The target is the acyl-coenzyme A thioesterase PaaI from an unclassified Lentisphaerota bacterium, or possibly one domain of it: MPVDYEAKKAFLNENDTFAKANGIRLEVLREGYAEAVLEANENSLNGLRTIQGGAIFTVADFAFAGGANSWGEKCIAMSAGIAFVRPGTGKVLRAVAKAVNKGRRSCLFDVEVFDEQTKLVAKVSFTGFFYEK

The starting binder is a nanobody (VHH): QVKLQESGGGLVQPGESLTLSCAVSVRLSDFSIMGWYRQAPGKQREMVASIFLGGITVYLDSVKGRFTVSRDNTKNTVKLQMNSLKPEDTAIYYCNAVRFTIYSTDHYWGQGTQVTVSS

Backbone model:
């Protein structure tokens, strides 16, 4: 059966309570591809009143989770590397996750995080591990 | 080919309202971010309002509460309702759309429509 991406998106958005509590949700989910948004609030900010690096990572991680679970196999992050390119001074971030490679037991994703003016805020590389078939 | 065409600009007096419209040649769901920028003479282009695919909106602080961005997916249009217009709002207004693909970030711009608020 093909993956029902609208149902999977709805499931992830409802059931990841950490993402939900931090104003993070998936907006796009397709095979090997996802877009997540973070709507910044007081709990998203660091002491300089820019979006906290962990919040930036979390929106990227949620986009990765969507994309990596798009094949109907359960996947978790095994490693991630983040480069912060620009401070998150805007109100909304969008993380765009794109599969680079999908193997039998693993996957590799590139995730880019943009602000509402489409300026690059961070780049993240993820490896994922498929732990159920 | 993706095309964006603005309409609804014009000359108005302070305190009046205008509605800008942006006709889009493809489905609006192709774009993760759509919105409006403006450029006044001698100034840099600035973001006025953005609407995200899921409905989140973001506004320039000076227009918040006066301007409203919206979209109509059935008519493939994006609108900017501008209330309580001020002389400082005088600018060329541009429709903007952003599409992310697996290999690129594609930006599309309209030709612009002039909004003039008389002093």
């Amino acid at each position: 059966m093909p993956v029902d991406y609208e149902a999977k998106k709805a499931f992830l958005n409802e059931n990841d309570t950490f993402a939900k509590a931090n104003g993070i949700r998936l907006e796009v989910l397709r095979e090997g591809y996802a877009e997540a948004v973070l709507e910044a609030n007081e709990n998203s900010l660091n002491g300089l009143r820019t979006i906290q690096g962990g919040a930036i990572f979390t929106v990227a991680d949620f986009a990765f989770a969507g994309g990596a679970n798009s094949w109907g196999e359960k996947c978790i992050a095994m490693s991630a590397g983040i480069a912060f390119v620009r401070p998150g001074t805007g109100k909304v971030l969008r993380a765009v996750a794109k599969a680079v490679n999908k193997g039998r037991r693993s996957c590799l994703f590139d995730v880019e995080v943009f602000d509402e003016q489409t300026k690059l805020v961070a780049k993240v590389s993820f490896t994922g591990f498929f732990y159920e078939k | 080919q993706v095309k964006l065409q603005e309409s609804g600009g014009g000359l108005v007096q302070p305190g009046e309202s205008l509605t800008l419209s942006c006709a889009v040649s493809v489905r609006l769901s192709d774009f993760s971010i759509m919105g409006w920028y403006r450029q006044a003479p001698g100034k840099q282009r600035e973001m006025v309002a953005s609407i995200f695919l899921g409905g989140i909106t973001v506004y320039l602080d000076s227009v918040k509460g006066r301007f409203t961005v919206s979209r109509d997916n059935t008519k493939n249009t994006v609108k900017l309702q501008m209330n309580s217009l001020k002389p400082e709002d005088t600018a060329i207004y541009y429709c903007n759309a952003v599409r992310f693909t697996i290999y690129s970030t594609d930006h599309y711009w309209g030709q612009g429509t002039q909004v003039t608020v008389s002093s």

The site is a surface of β-strands and adjoining loops, where valines lie among charged side chains. Residues are numbered sequentially along each chain, without an antibody numbering scheme. At the start, S32 in the binder's CDR1 hydrogen-bonds to target E35 and R94. In CDR2, F52 and V58 lie against target V92 and E116, while F100 in CDR3 sits among target E35, R94, V96, F114 and T118. The framework contributes too, with D61 forming a salt bridge to target K91.

All structures and outcomes here come from computational prediction, and none has been confirmed by experiment. Each trial makes one swap in the incumbent, the best design so far.

## Trial 1: L53F

L53F is predicted to weaken binding, so the starting design stays. This CDR2 leucine only grazes target E27, V28 and R94. With phenylalanine there, the nanobody can no longer be placed confidently. A rigid ring may be too bulky for this spot, but there are no reliable new contacts to show it.

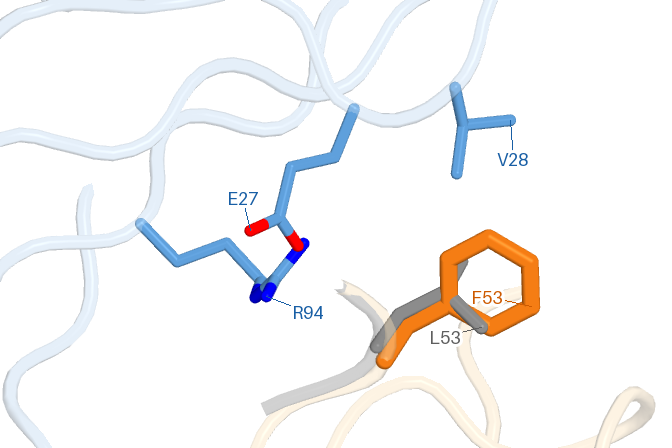
The L53F swap with target E27, V28 and R94, showing the old side chain in gray, the new one in orange and target residues in blue. These views use one predicted model apiece and draw its polar contacts as dashes; the discussion ignores those that don't recur across predictions.

## Trial 2: V58F

The V58F swap, also in CDR2, weakens predicted binding and is dropped. Valine rests against target V92 and E116, whereas the phenylalanine variant has no dependable docked position. The likely reading is that a space suited to a compact side chain cannot take an aromatic ring.

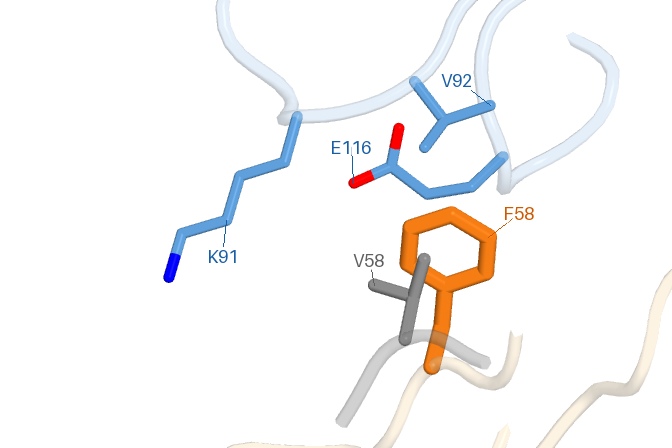
The V58F swap with target K91, V92 and E116.

## Trial 3: G54K

With G54K, binding is predicted to weaken, and glycine stays. G54 in CDR2 hydrogen-bonds through its backbone to target E27. Lysine might seem a natural partner for that glutamate, yet the modelled complex becomes uncertain. Glycine allows close approach and unusual backbone angles, and the loop may need one or both.

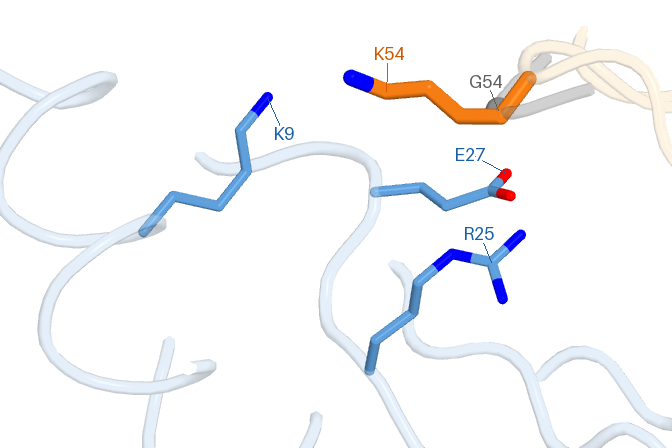
The G54K swap with target K9, R25 and E27.

## Trial 4: I102W

I102W leaves predicted binding about the same and is not kept. This CDR3 isoleucine makes only glancing contact with target Y33, K98 and A99. Tryptophan lies against target G32 and Y33, and its backbone hydrogen-bonds to target K98. Covering more surface here is apparently not enough to help.

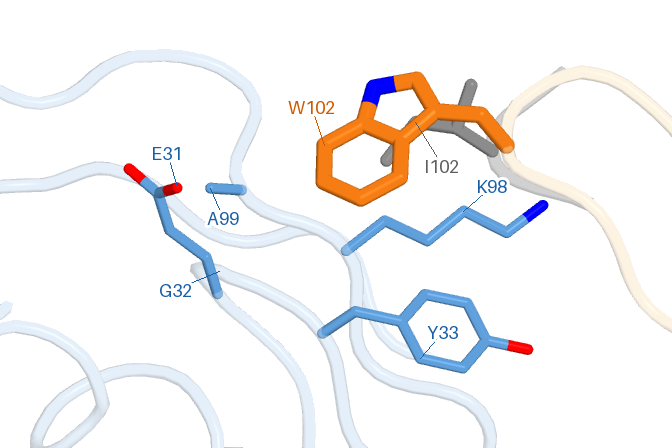
The I102W swap with target E31, G32, Y33, K98 and A99.

## Trial 5: I102E

I102E is predicted to strengthen binding, and this variant becomes the incumbent. Where isoleucine merely brushes the surface, glutamate forms a salt bridge with target R30 and rests against target Y33. The gain plausibly comes from pairing the carboxylate with the arginine while the aliphatic part of the side chain remains available for packing.

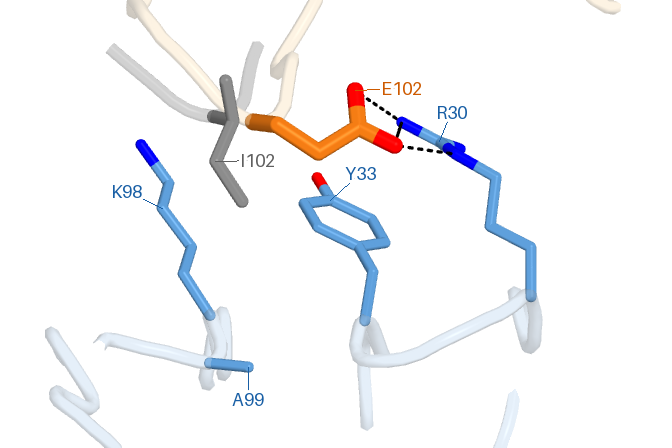
The I102E swap with target R30, Y33, K98 and A99.

## Trial 6: G54N

G54N, made on the design carrying E102, is predicted to weaken binding greatly and is discarded. The incumbent has the backbone hydrogen bond from G54 to target E27, but the variant yields no trustworthy arrangement of the chains. Since lysine and the smaller, neutral asparagine both lose ground, the trouble may be having a side chain here at all.

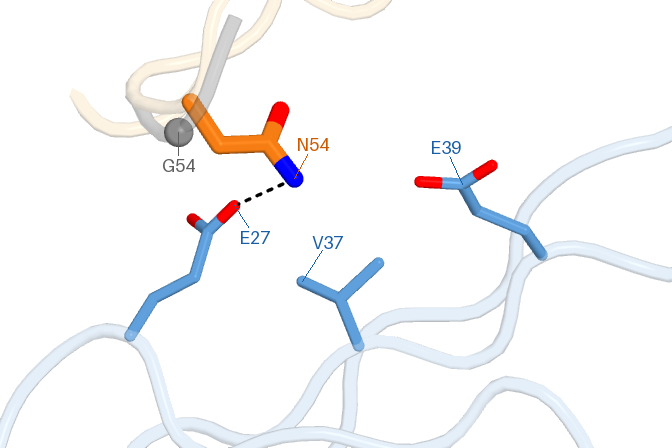
The G54N swap with target E27, V37 and E39.

## Trial 7: S32N

For S32N, the prediction is much weaker binding, so serine remains. S32 in CDR1 hydrogen-bonds to target E35, and it both leans on target R94 and bonds to it through the backbone. The variant's placement is too uncertain for its contacts to be read. Asparagine can also form hydrogen bonds, but it is larger and probably does not fit the geometry that serine satisfies.

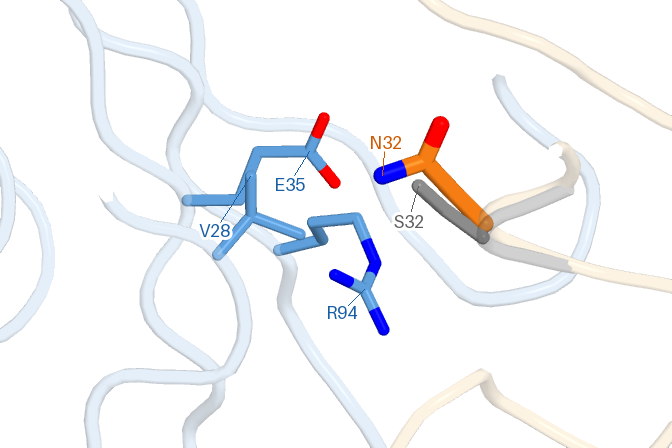
The S32N variant laid onto the earlier design's pose, with target V28, E35 and R94.

## Trial 8: S104Y

S104Y in CDR3 is predicted to weaken binding and is set aside. Serine hardly reaches target K98, and tyrosine does no better despite its size. Elsewhere, binder framework residue M47 loses its contact with target Q117. The ring may shift how the nanobody sits, though the local contacts do not explain the result.

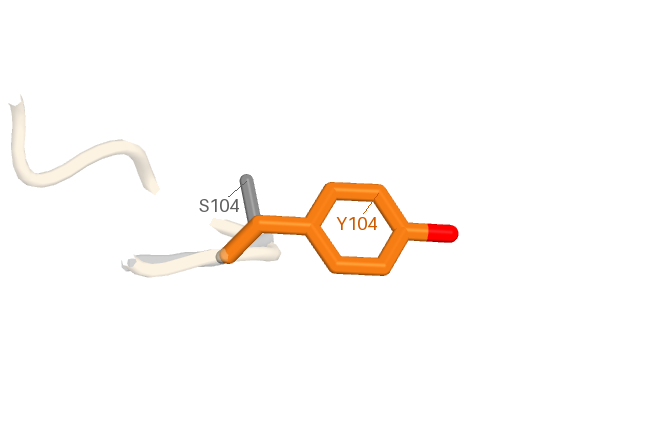
The S104Y swap, with no target residue close enough to be drawn.

## Trial 9: E102V

Predicted binding weakens with E102V, so the incumbent keeps its glutamate. The salt bridge to target R30 disappears, and valine only skims target Y33 and K98. This resembles the original isoleucine and suggests that a branched hydrocarbon has little to offer this patch.

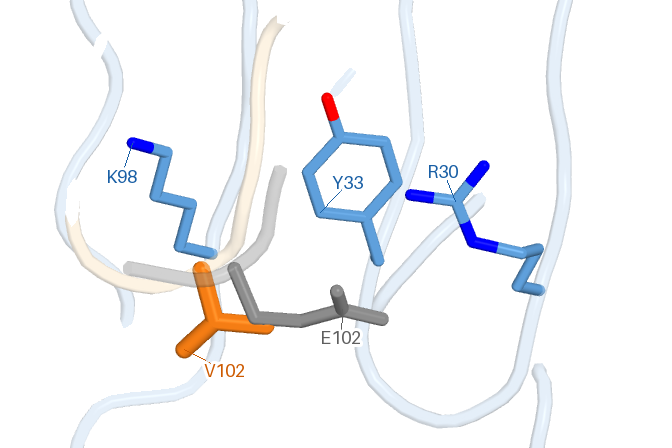
The E102V swap with target R30, Y33 and K98.

## Trial 10: E102R

E102R reverses the charge and leaves predicted binding essentially unchanged, so E102 stays. Arginine gives up glutamate's contacts with target R30 and Y33. Instead it hydrogen-bonds to the backbone of target E31, while its own backbone bonds to target K98. Negative charge therefore seems dispensable, provided a long polar side chain finds a partner.

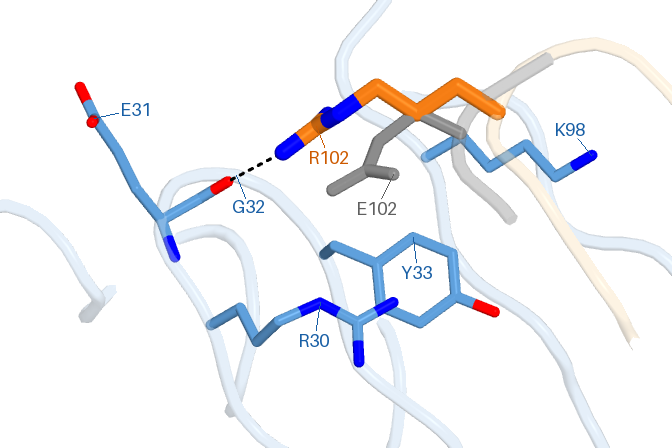
The E102R swap with target R30, E31, G32, Y33 and K98.

## Trial 11: H107S

H107S is predicted to strengthen binding and joins E102 in the incumbent. The CDR3 histidine lies against target T118, whereas serine has no persistent contact with the target. The gains appear elsewhere: binder S50 hydrogen-bonds to the backbone of target E116, and binder I56 meets target V37. Binder V98 also comes against target T118 as binder F100 leaves it. Removing the ring may let the nanobody settle into a better fit.

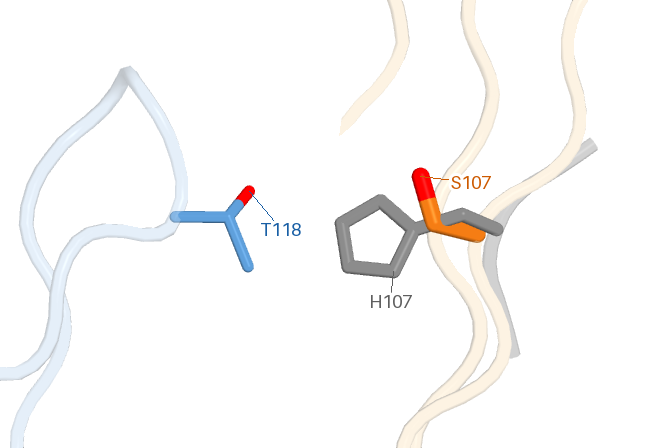
The H107S swap with target T118.

## Trial 12: T101G

T101G weakens predicted binding and is not carried forward. The backbone hydrogen bond from this position to target K98 survives, but its CDR3 neighbours suffer. F100 loses its backbone bond to target Y33 and its packing against target E35, and E102 loses the salt bridge to target R30. Threonine is β-branched and restricts the backbone, so it probably holds the loop in a shape that flexible glycine does not maintain.

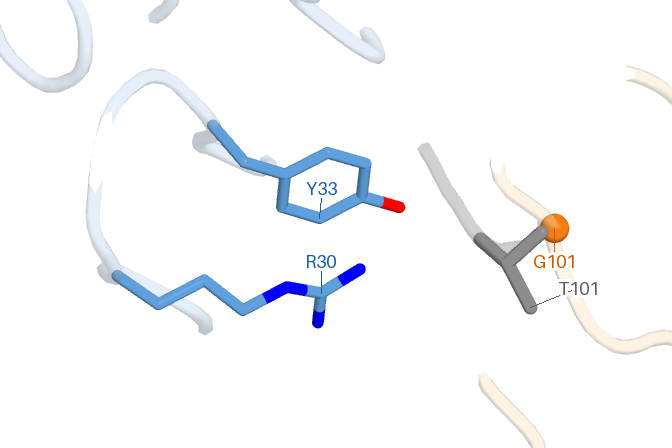
The T101G swap with target R30 and Y33.

## Trial 13: V58N

V58N makes no clear difference to predicted binding, and valine is retained. Valine touches target K91, V92 and E116, and asparagine keeps the contacts with V92 and E116. Binder F52 picks up target V37, while binder S50 loses its hydrogen bond to target E116 and binder D61 its salt bridge to target K91. These changes may offset one another. Taken with V58F, this suggests that size matters more than polarity here.

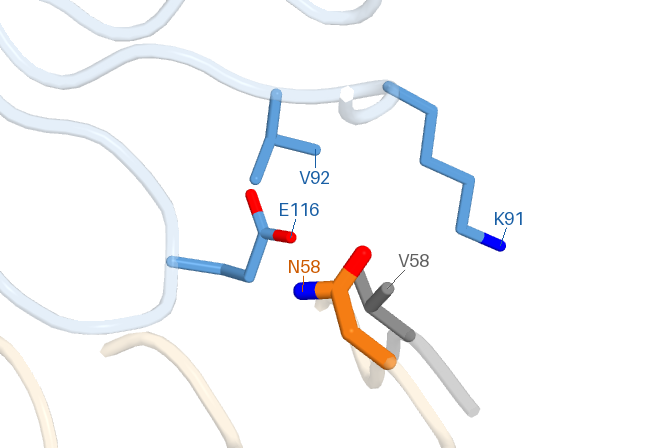
The V58N swap with target K91, V92 and E116.

## Trial 14: F52M

F52M is predicted to strengthen binding greatly, and the incumbent now carries it with E102 and S107. Methionine lies against target V92 and E116, just as phenylalanine does. Elsewhere, binder S50 adds packing against target E116. Contacts present at the start also return: the backbone bond from binder S32 to target R94, and the packing of binder F100 against target T118. A flexible, unbranched side chain probably covers the same patch while letting the other loops seat more closely.

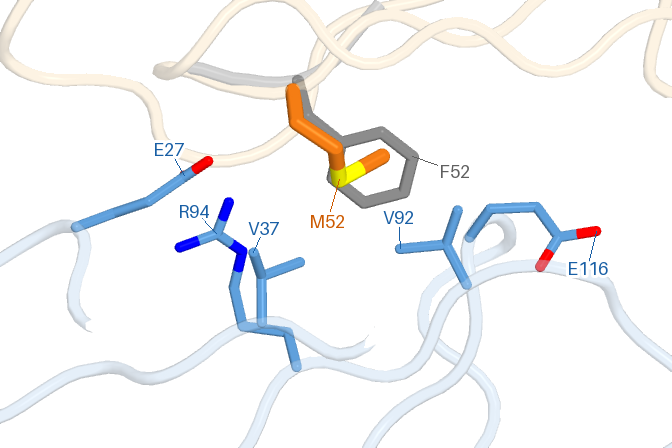
The F52M swap with target E27, V37, V92, R94 and E116.

## Trial 15: V98Y

With V98Y in CDR3, binding is predicted to weaken, and the incumbent stands. Tyrosine keeps valine's contact with target T118, but binder F100 loses its hold on that residue. Binder S50 also loses both its hydrogen bond and its packing with target E116. The larger side chain seems to prop the nanobody away from this target loop, much as H107 may do in the starting design.

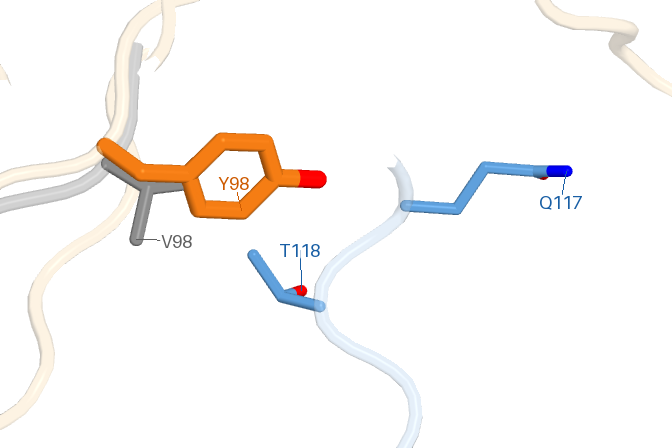
The V98Y swap with target Q117 and T118.

## The final design and what the target wants

The best design combines F52M, I102E and H107S. It has a confidently modelled interface and is predicted to bind much more strongly than the starting nanobody.

Its sequence is: QVKLQESGGGLVQPGESLTLSCAVSVRLSDFSIMGWYRQAPGKQREMVASIMLGGITVYLDSVKGRFTVSRDNTKNTVKLQMNSLKPEDTAIYYCNAVRFTEYSTDSYWGQGTQVTVSS

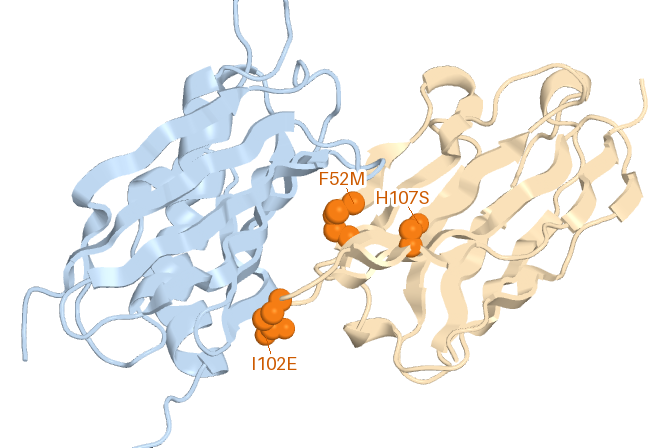
The whole final complex, with the target in pale blue, the binder in pale orange and the side chains that differ from the start as orange spheres.

The predictions favor a binder that lies close against the target's strands and its E116–T118 loop, covering the valines and meeting the surrounding charges with polar partners. Binder F100 spreads across target E35, R94, V96, F114 and T118. Binder I56 covers target R25, V37 and E39, binder S50 engages target E116, and binder D61 pairs with target K91. None of these positions is varied, so their importance is inferred from contacts alone.

Over target V92 and E116, the predictions favor flexible methionine at binder position 52 and a compact residue, valine or asparagine, at 58. Near target R30–Y33, binder position 102 does best with a long polar side chain, with glutamate and arginine about level. Beside it, threonine is preferred to glycine at 101, probably because it supports CDR3.

Small residues are favored at several other binder positions: serine at 32 and 107, glycine at 54 and valine at 98. The main things to avoid are enlarging S32 or G54, loosening CDR3 and adding aromatic bulk. Rings introduced at binder positions 53, 58, 98 and 104 all weaken predicted binding, and the one at 102 brings no gain.